A Nanobody Against the YjbR Protein of Actinomycetes

A charged protein surface is already well served by water. A binder must pay to displace that water, and recover the cost through matching shape, charge and hydrogen bonds. Here the problem is posed by the YjbR protein of Actinomycetes, possibly a single domain of it, at a largely helical site rich in carboxylates. All structures and binding effects described here are computed, and none is measured.

The target sequence: MPDRPDVPPALVERLRGLLRFPECHEEDAWTGVRWRVRKATVAHVFGGEDQLFRVTFRAEPQEVRAFEHLGHPYFRAGWGVDAVGVVLDGGTDWDEMAELLTDSYCIQAPRQLADAVDRPEPAG

The starting binder, a nanobody: QVQLVESGGGLVQAEGSLRLSCLVSGDFSGTDMLGWYRQAPGKQREFVARILSRSKKLYADSVRGRFTISKDNSKKTLYLQMGSLQPEDTAVYYCRLRDGRIYWGQGTQVTVSS

Co-folded model of the target and the binder:
């Protein structure tokens, strides 16, 4: 029995759709799949020993403690004060996920690239 | 363009209550990344509360249990109900929206006297 399940292609495809940002590249990681802009990680999806999948991403340091307080499905990821994870399940709010991943990209990307994503859409 | 206008600040005695409002106007994508931040004199702007999704909300440790964030989509208004106010809550409170860009309001002053 594998310790951690491989990420299903359908899940990767869903995340790929939410991560269509300038110069944002999908690549295989040590476990699972990650998306990077230049050398900075925007998102990483991988399987856990509980057989559930999770996505980790960057968040503003001031918000990380608040995510941690909410508890499941959120958790603090990685070292430091700027990474959060979500355990995925049937109750996952994918509109929320899209916003969180956009925030992560804007934190990680150079200003010029983030400005292309952060700009409001023109009227009409 | 998006505009954010805060209101509802003022002077209140400790243990008092205030309700802040943030009216969102203009053309935005409907992404729901609305939140409240505050800045006391001489300090960095700090996170207060944010709506994550339909029923999920984030709060800073210092306000949890005392403040409630909510929104009314039909009025395009974000609220912060502040209770059990203390002098340490004195600050300019800002509404923030991320919708392609980060938008800030002009801020509304909250002063809590002892």
């Amino acid at each position: 029995m594998p310790d951690r399940p491989d990420v299903p292609p359908a899940l990767v495809e869903r995340l790929r759709g939410l991560l269509r940002f300038p110069e944002c590249h999908e690549e295989d990681a040590w476990t699972g799949v990650r998306w990077r802009v230049r050398k900075a990680t925007v998102a990483h999806v991988f399987g856990g020993e509980d057989q559930l999948f999770r996505v980790t991403f960057r968040a503003e340091p001031q918000e990380v403690r608040a995510f941690e307080h909410l508890g499941h499905p959120y958790f603090r990821a990685g070292w430091g004060v700027d990474a959060v994870g979500v355990v995925l399940d049937g109750g996952t709010d994918w509109d929320e996920m899209a916003e969180l991943l956009t925030d992560s990209y804007c934190i990680q990307a150079p200003r010029q690239l983030a400005d292309a994503v952060d700009r409001p859409e023109p009227a009409g | 363009q998006v505009q954010l206008v805060e209101s509802g600040g003022g002077l209140v005695q400790a243990e008092g209550s205030l309700r802040l409002s943030c009216l969102v106007s203009g053309d935005f994508s409907g992404t729901d990344m609305l939140g409240w931040y505050r800045q006391a004199p001489g300090k960095q702007r700090e996170f207060v509360a944010r709506i994550l999704s339909r029923s999920k909300k984030l709060y800073a440790d210092s306000v949890r249990g005392r403040f409630t964030i909510s929104k009314d989509n039909s009025k395009k208004t974000l609220y912060l109900q502040m209770g059990s106010l203390q002098p340490e809550d004195t600050a300019v409170y800002y509404c923030r929206l991320r919708d392609g860009r980060i938008y800030w309001g002009q801020g509304t002053q909250v002063t809590v006297s002892s």

Residues are numbered sequentially along each chain, without an antibody numbering scheme. Each round makes one mutation in the running best, initially the starting binder, and is judged against it.

Round 1. Tyrosine goes in place of Arg98, a binder CDR3 residue that forms salt bridges with the target's Glu60 and Asp103. With this mutation, the binder is predicted to bind more avidly. The pose shifts: Tyr98 lies against the target's Ala98, Glu99 and Thr102 and hydrogen-bonds to the threonine, while the binder's Arg50 gains a salt bridge to target Glu99. A ring covering this stretch of helix seems worth more than the lost ion pairs, though the shift may also contribute. The variant becomes the running best.

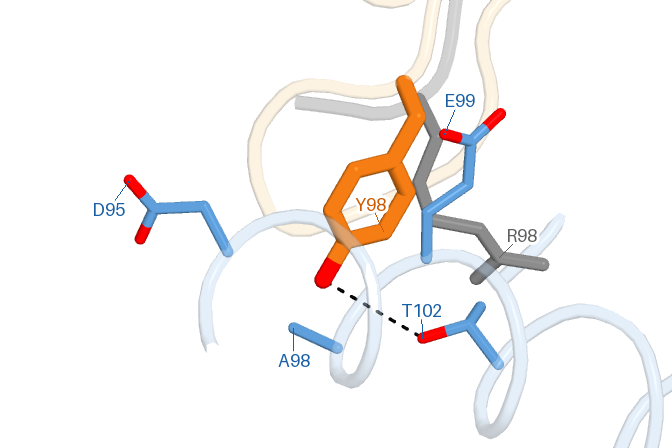
Tyrosine (orange) in place of Arg98 (gray, overlaid on the new pose), with target Asp95, Ala98, Glu99 and Thr102 (blue). Here and below, any dashes link polar atoms that lie close in one sampled model; the discussion ignores those that don't recur across predictions.

Round 2. Lysine goes in place of Met33, which in the binder's CDR1 rests on the target's Asp95, Glu96 and Glu99. The complex is predicted to form about as readily. Lys33 still touches Asp95 and Glu99 but forms no salt bridge, so the added charge apparently earns little. Methionine stays.

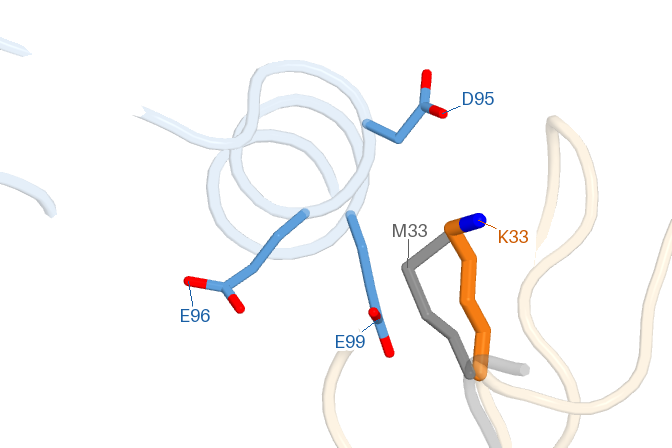
Lysine in place of Met33, with target Asp95, Glu96 and Glu99.

Round 3. Serine goes in place of Arg54, a binder CDR2 residue that ion-pairs with the target's Asp93 and hydrogen-bonds to the backbone of its Gly91. The computed verdict is beneficial. Ser54 hydrogen-bonds to target Glu96 and, through its own backbone, to Asp93, although the binder's Lys56 gives up polar contacts. A short polar group probably fits here at less cost than a long, flexible cation. The mutation is carried forward.

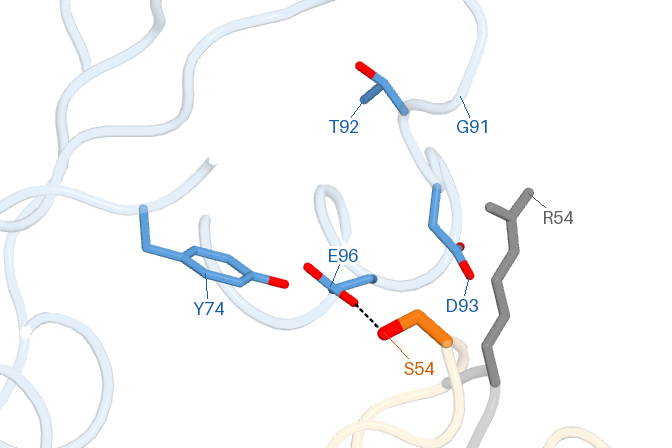
Serine in place of Arg54, with target Gly91, Asp93 and Glu96.

Round 4. Aspartate goes in place of the binder's adjacent Ser53, which hydrogen-bonds to the target's Asp93 and the backbone of its Glu96. The binder is now expected to bind less avidly. Asp53 sits close to the target's Asp93 and Asp95, and repulsion between like charges is the likely cause. Serine stays.

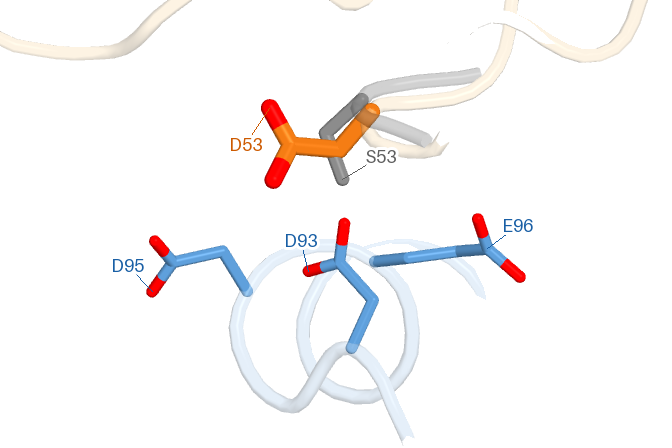
Aspartate in place of Ser53, with target Asp93, Asp95 and Glu96.

Round 5. Arginine goes in place of Tyr59, a binder CDR2 residue that only grazes the target's Ala66. In the model, the complex forms less readily. Arg59 makes the same marginal contact, so the interface does not explain the loss. Tyrosine is retained.

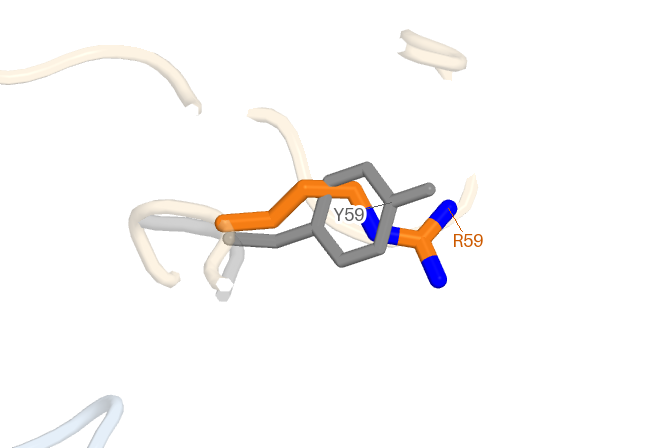
Arginine in place of Tyr59, with no target residue near enough to draw.

Round 6. Glycine goes in place of the binder's Met33, now resting on the target's Asp95 and Glu99. Computation judges the variant beneficial. Gly33 scarcely reaches Glu99, but the binder's Ser53 now hydrogen-bonds to that glutamate through both side chain and backbone. Some bonds elsewhere lapse, including that from binder Tyr98 to target Thr102. Removing bulk, which lysine did not do, may let CDR2 settle against the helix. This becomes the running best.

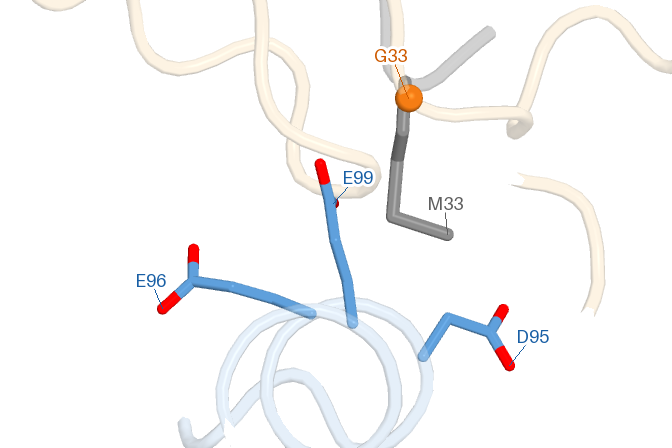
Glycine in place of Met33, with target Asp95, Glu96 and Glu99.

Round 7. Tryptophan goes in place of the binder's Tyr98, which covers the target's Ala98, Glu99 and Thr102. With tryptophan, the binder is predicted to bind much as before. The indole covers the same residues, suggesting that an aromatic face matters more than ring size or a hydroxyl. Tyrosine remains.

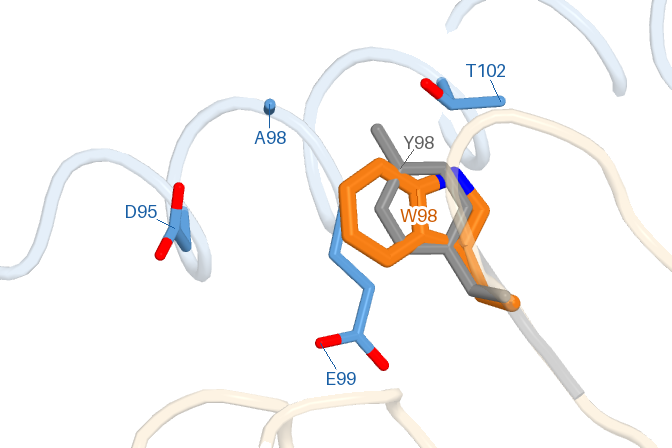
Tryptophan in place of Tyr98, with target Ala98, Glu99 and Thr102.

Round 8. Aspartate again goes in place of the binder's Ser53, which now touches the target's Asp95 and hydrogen-bonds to its Glu99. The complex is predicted to form less readily. Asp53 lies near target Asp93 and Asp95, without the bonds to Glu99, and the binder's distant Ile102 loses a backbone bond to target Arg119. Repulsion seems to persist in the new setting, and serine is kept.

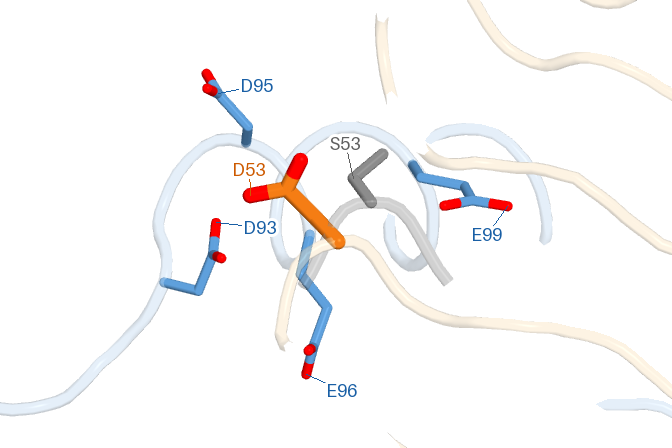
Aspartate in place of Ser53, with target Asp93, Asp95, Glu96 and Glu99.

Round 9. Tyrosine goes in place of Thr31, a binder CDR1 residue with no lasting hold on the target. The computed effect is inconsequential. Tyr31 just brushes the target's Asp95, probably burying too little surface to matter, and is not adopted.

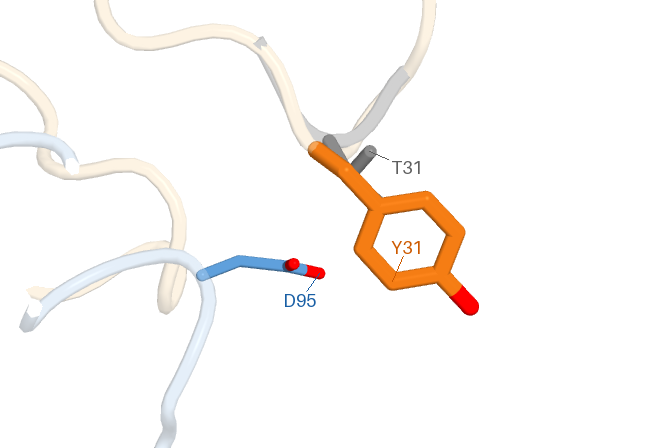
Tyrosine in place of Thr31, with target Asp95.

Round 10. Glutamate goes in place of Tyr98, the binder's ring over the target's Ala98, Glu99 and Thr102. The binder is expected to bind far less avidly. No reliable pose emerges, so new contacts cannot be read. Plausibly the mutation both removes the aromatic cover and brings negative charge toward the target's Glu99 and Asp103. Tyrosine stays.

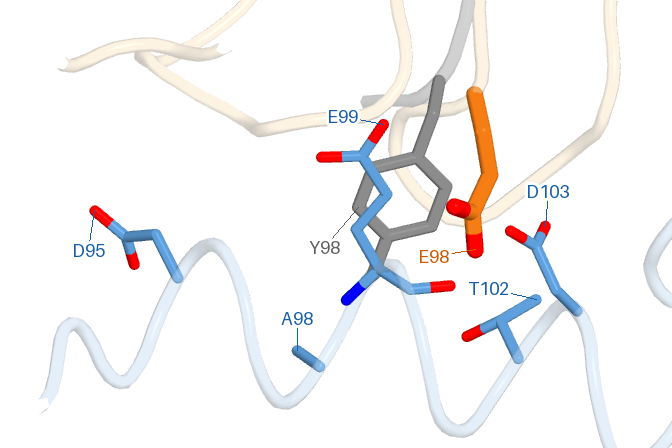
Glutamate in place of Tyr98, overlaid on the earlier pose, with target Ala98, Glu99, Thr102 and Asp103.

Round 11. Leucine goes in place of Arg50, a binder CDR2 residue that forms salt bridges with the target's Glu63, Glu99 and Asp103. The modelled complex forms far less readily, and the binder cannot be placed with confidence. A hydrocarbon side chain presumably leaves these clustered carboxylates shielded from water but without a partner. Arginine is retained.

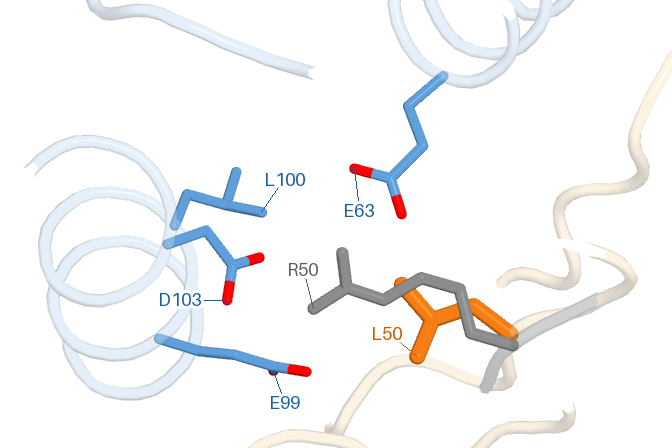
Leucine in place of Arg50, overlaid on the earlier pose, with target Glu63, Glu99 and Asp103.

Round 12. Arginine goes in place of Lys56, which in the binder's CDR2 leans on the target's Tyr74 and hydrogen-bonds to it. The predicted verdict is inconsequential. Arg56 preserves these contacts and adds a salt bridge to target Glu96, whose value is perhaps offset by the loss of hydration. Lysine remains.

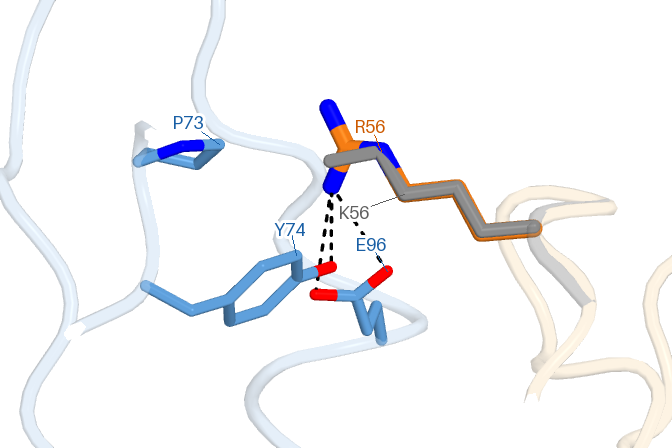
Arginine in place of Lys56, with target Pro73, Tyr74 and Glu96.

Round 13. Lysine goes in place of the binder's Ser54, which touches the target's Asp93 and hydrogen-bonds to its Glu96. With lysine, the binder is predicted to bind less avidly. Lys54 engages neither acid and only skims target Gly91, while the binder's Ser53 trades its bonds to target Glu99 for others. As with the original arginine, a long cation seems to fit poorly despite the nearby negative charge. Serine stays.

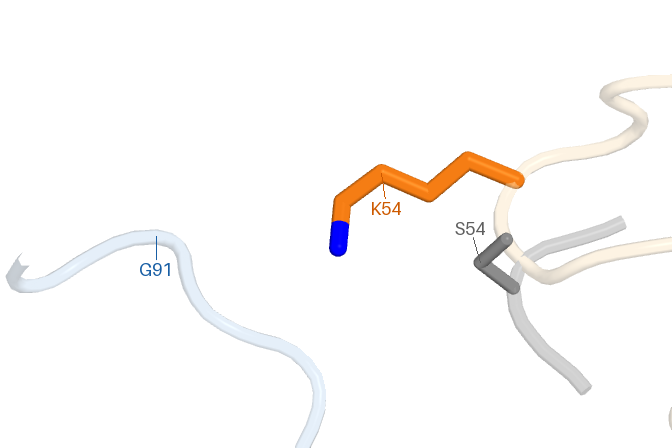
Lysine in place of Ser54, the earlier binder overlaid on the new pose, with target Gly91.

Round 14. Arginine goes in place of Ile102, a binder CDR3 residue that contacts the target's Thr102 and Asp118 and pairs backbone to backbone with its Val117 and Arg119. The complex is predicted to form about as readily. Arg102 instead ion-pairs with target Glu60 and Asp103 and touches Cys106, while the binder's Arg50 loses its bridge to Asp103. Gains and losses appear to cancel, and isoleucine is kept.

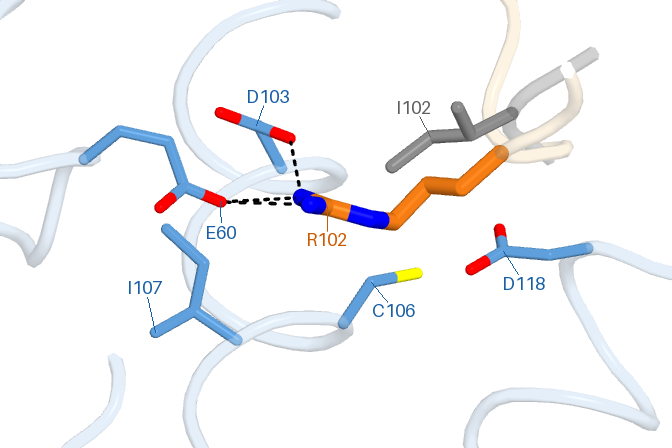
Arginine in place of Ile102, the earlier binder overlaid on the new pose, with target Glu60, Asp103, Cys106 and Asp118.

Round 15. Alanine goes in place of Arg96, a binder CDR3 residue that forms a salt bridge with the target's Asp103. The computed verdict is severely detrimental, with no dependable pose. The arginine probably helps to neutralize the acidic center of the site, which a methyl group cannot do. It is retained.

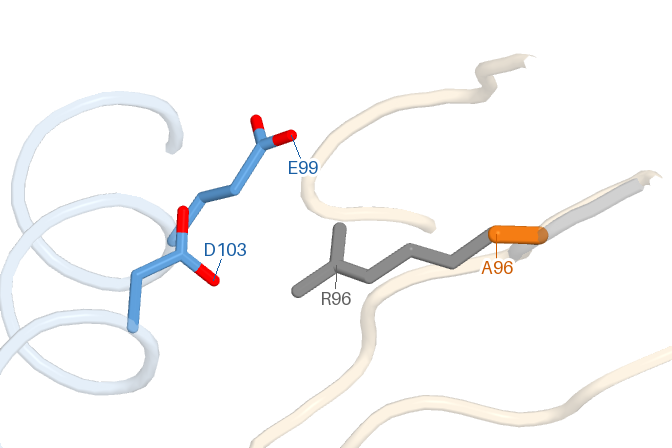
Alanine in place of Arg96, overlaid on the earlier pose, with target Glu99 and Asp103.

Round 16. Isoleucine goes in place of Lys56, the binder's packing and hydrogen-bonding partner for the target's Tyr74. The binder is expected to bind much as before. Ile56 still lies against the ring, without the hydrogen bond. Since lysine, arginine and isoleucine fare alike, charge here seems dispensable. The running best is unchanged.

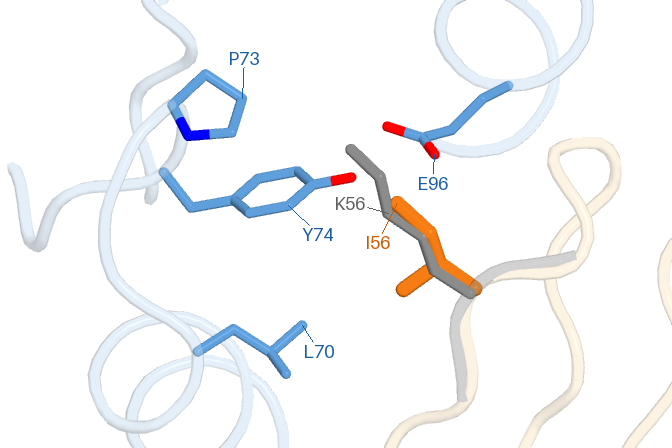
Isoleucine in place of Lys56, with target Leu70, Tyr74 and Glu96.

Round 17. Glutamate goes in place of Gly100, a binder CDR3 residue without steady target contact. The complex is predicted to form far less readily. Glu100 finds no steady partner either, while binder Glu46 loses its hydrogen bond to target Gln62 and binder Arg101 its packing on target Arg119. These changes hardly explain so large a loss; the loop may need glycine's backbone freedom, or the added negative charge may be unwelcome. Glycine stays.

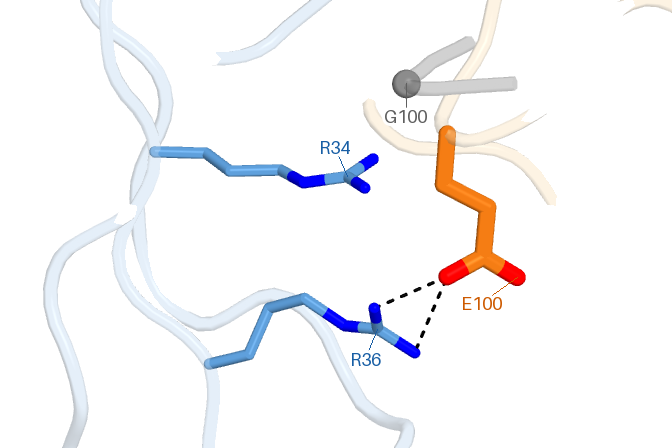
Glutamate in place of Gly100, the earlier binder overlaid on the new pose, with target Arg34 and Arg36.

The best design overall is that of round 6, with glycine in place of Met33, serine in place of Arg54 and tyrosine in place of Arg98. It is predicted to bind far better than the starting binder, through a confidently modelled interface.

The final sequence: QVQLVESGGGLVQAEGSLRLSCLVSGDFSGTDGLGWYRQAPGKQREFVARILSSSKKLYADSVRGRFTISKDNSKKTLYLQMGSLQPEDTAVYYCRLYDGRIYWGQGTQVTVSS

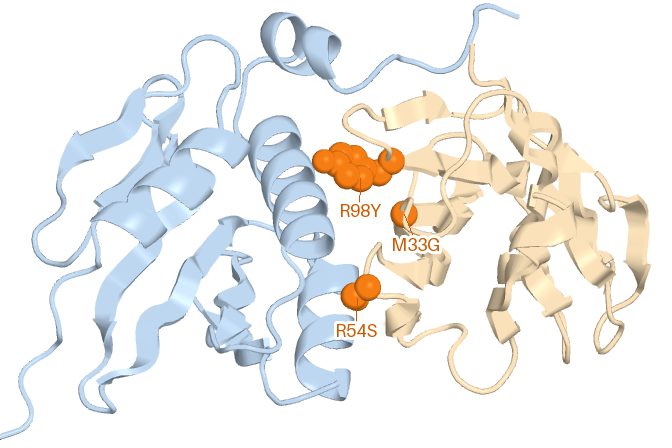
The final complex, with the target pale blue, the binder pale orange and the mutated side chains as orange spheres.

The predictions favor positive charge where it is precisely paired: binder Arg50 among the target's Glu63, Glu99 and Asp103, and binder Arg96 at Asp103. They favor tyrosine or tryptophan at binder position 98, over the target's Ala98, Glu99 and Thr102. Along the target's acidic stretch from Asp93 to Glu99, they favor small binder residues: glycine at 33 and hydrogen-bonding serines at 53 and 54. Binder positions 31, 56 and 102 tolerate the alternatives tried. Further contacts, untested by mutation, come from the binder's Phe47, Leu52 and Leu58 on the target helix bearing Ala66 and Phe67.

The predictions disfavor carboxylates at binder positions 53, 98 and 100, long cations at 54, arginine at 59, and nonpolar replacements for Arg50 or Arg96. On this acidic surface, a new positive charge or salt bridge does not by itself improve predicted binding.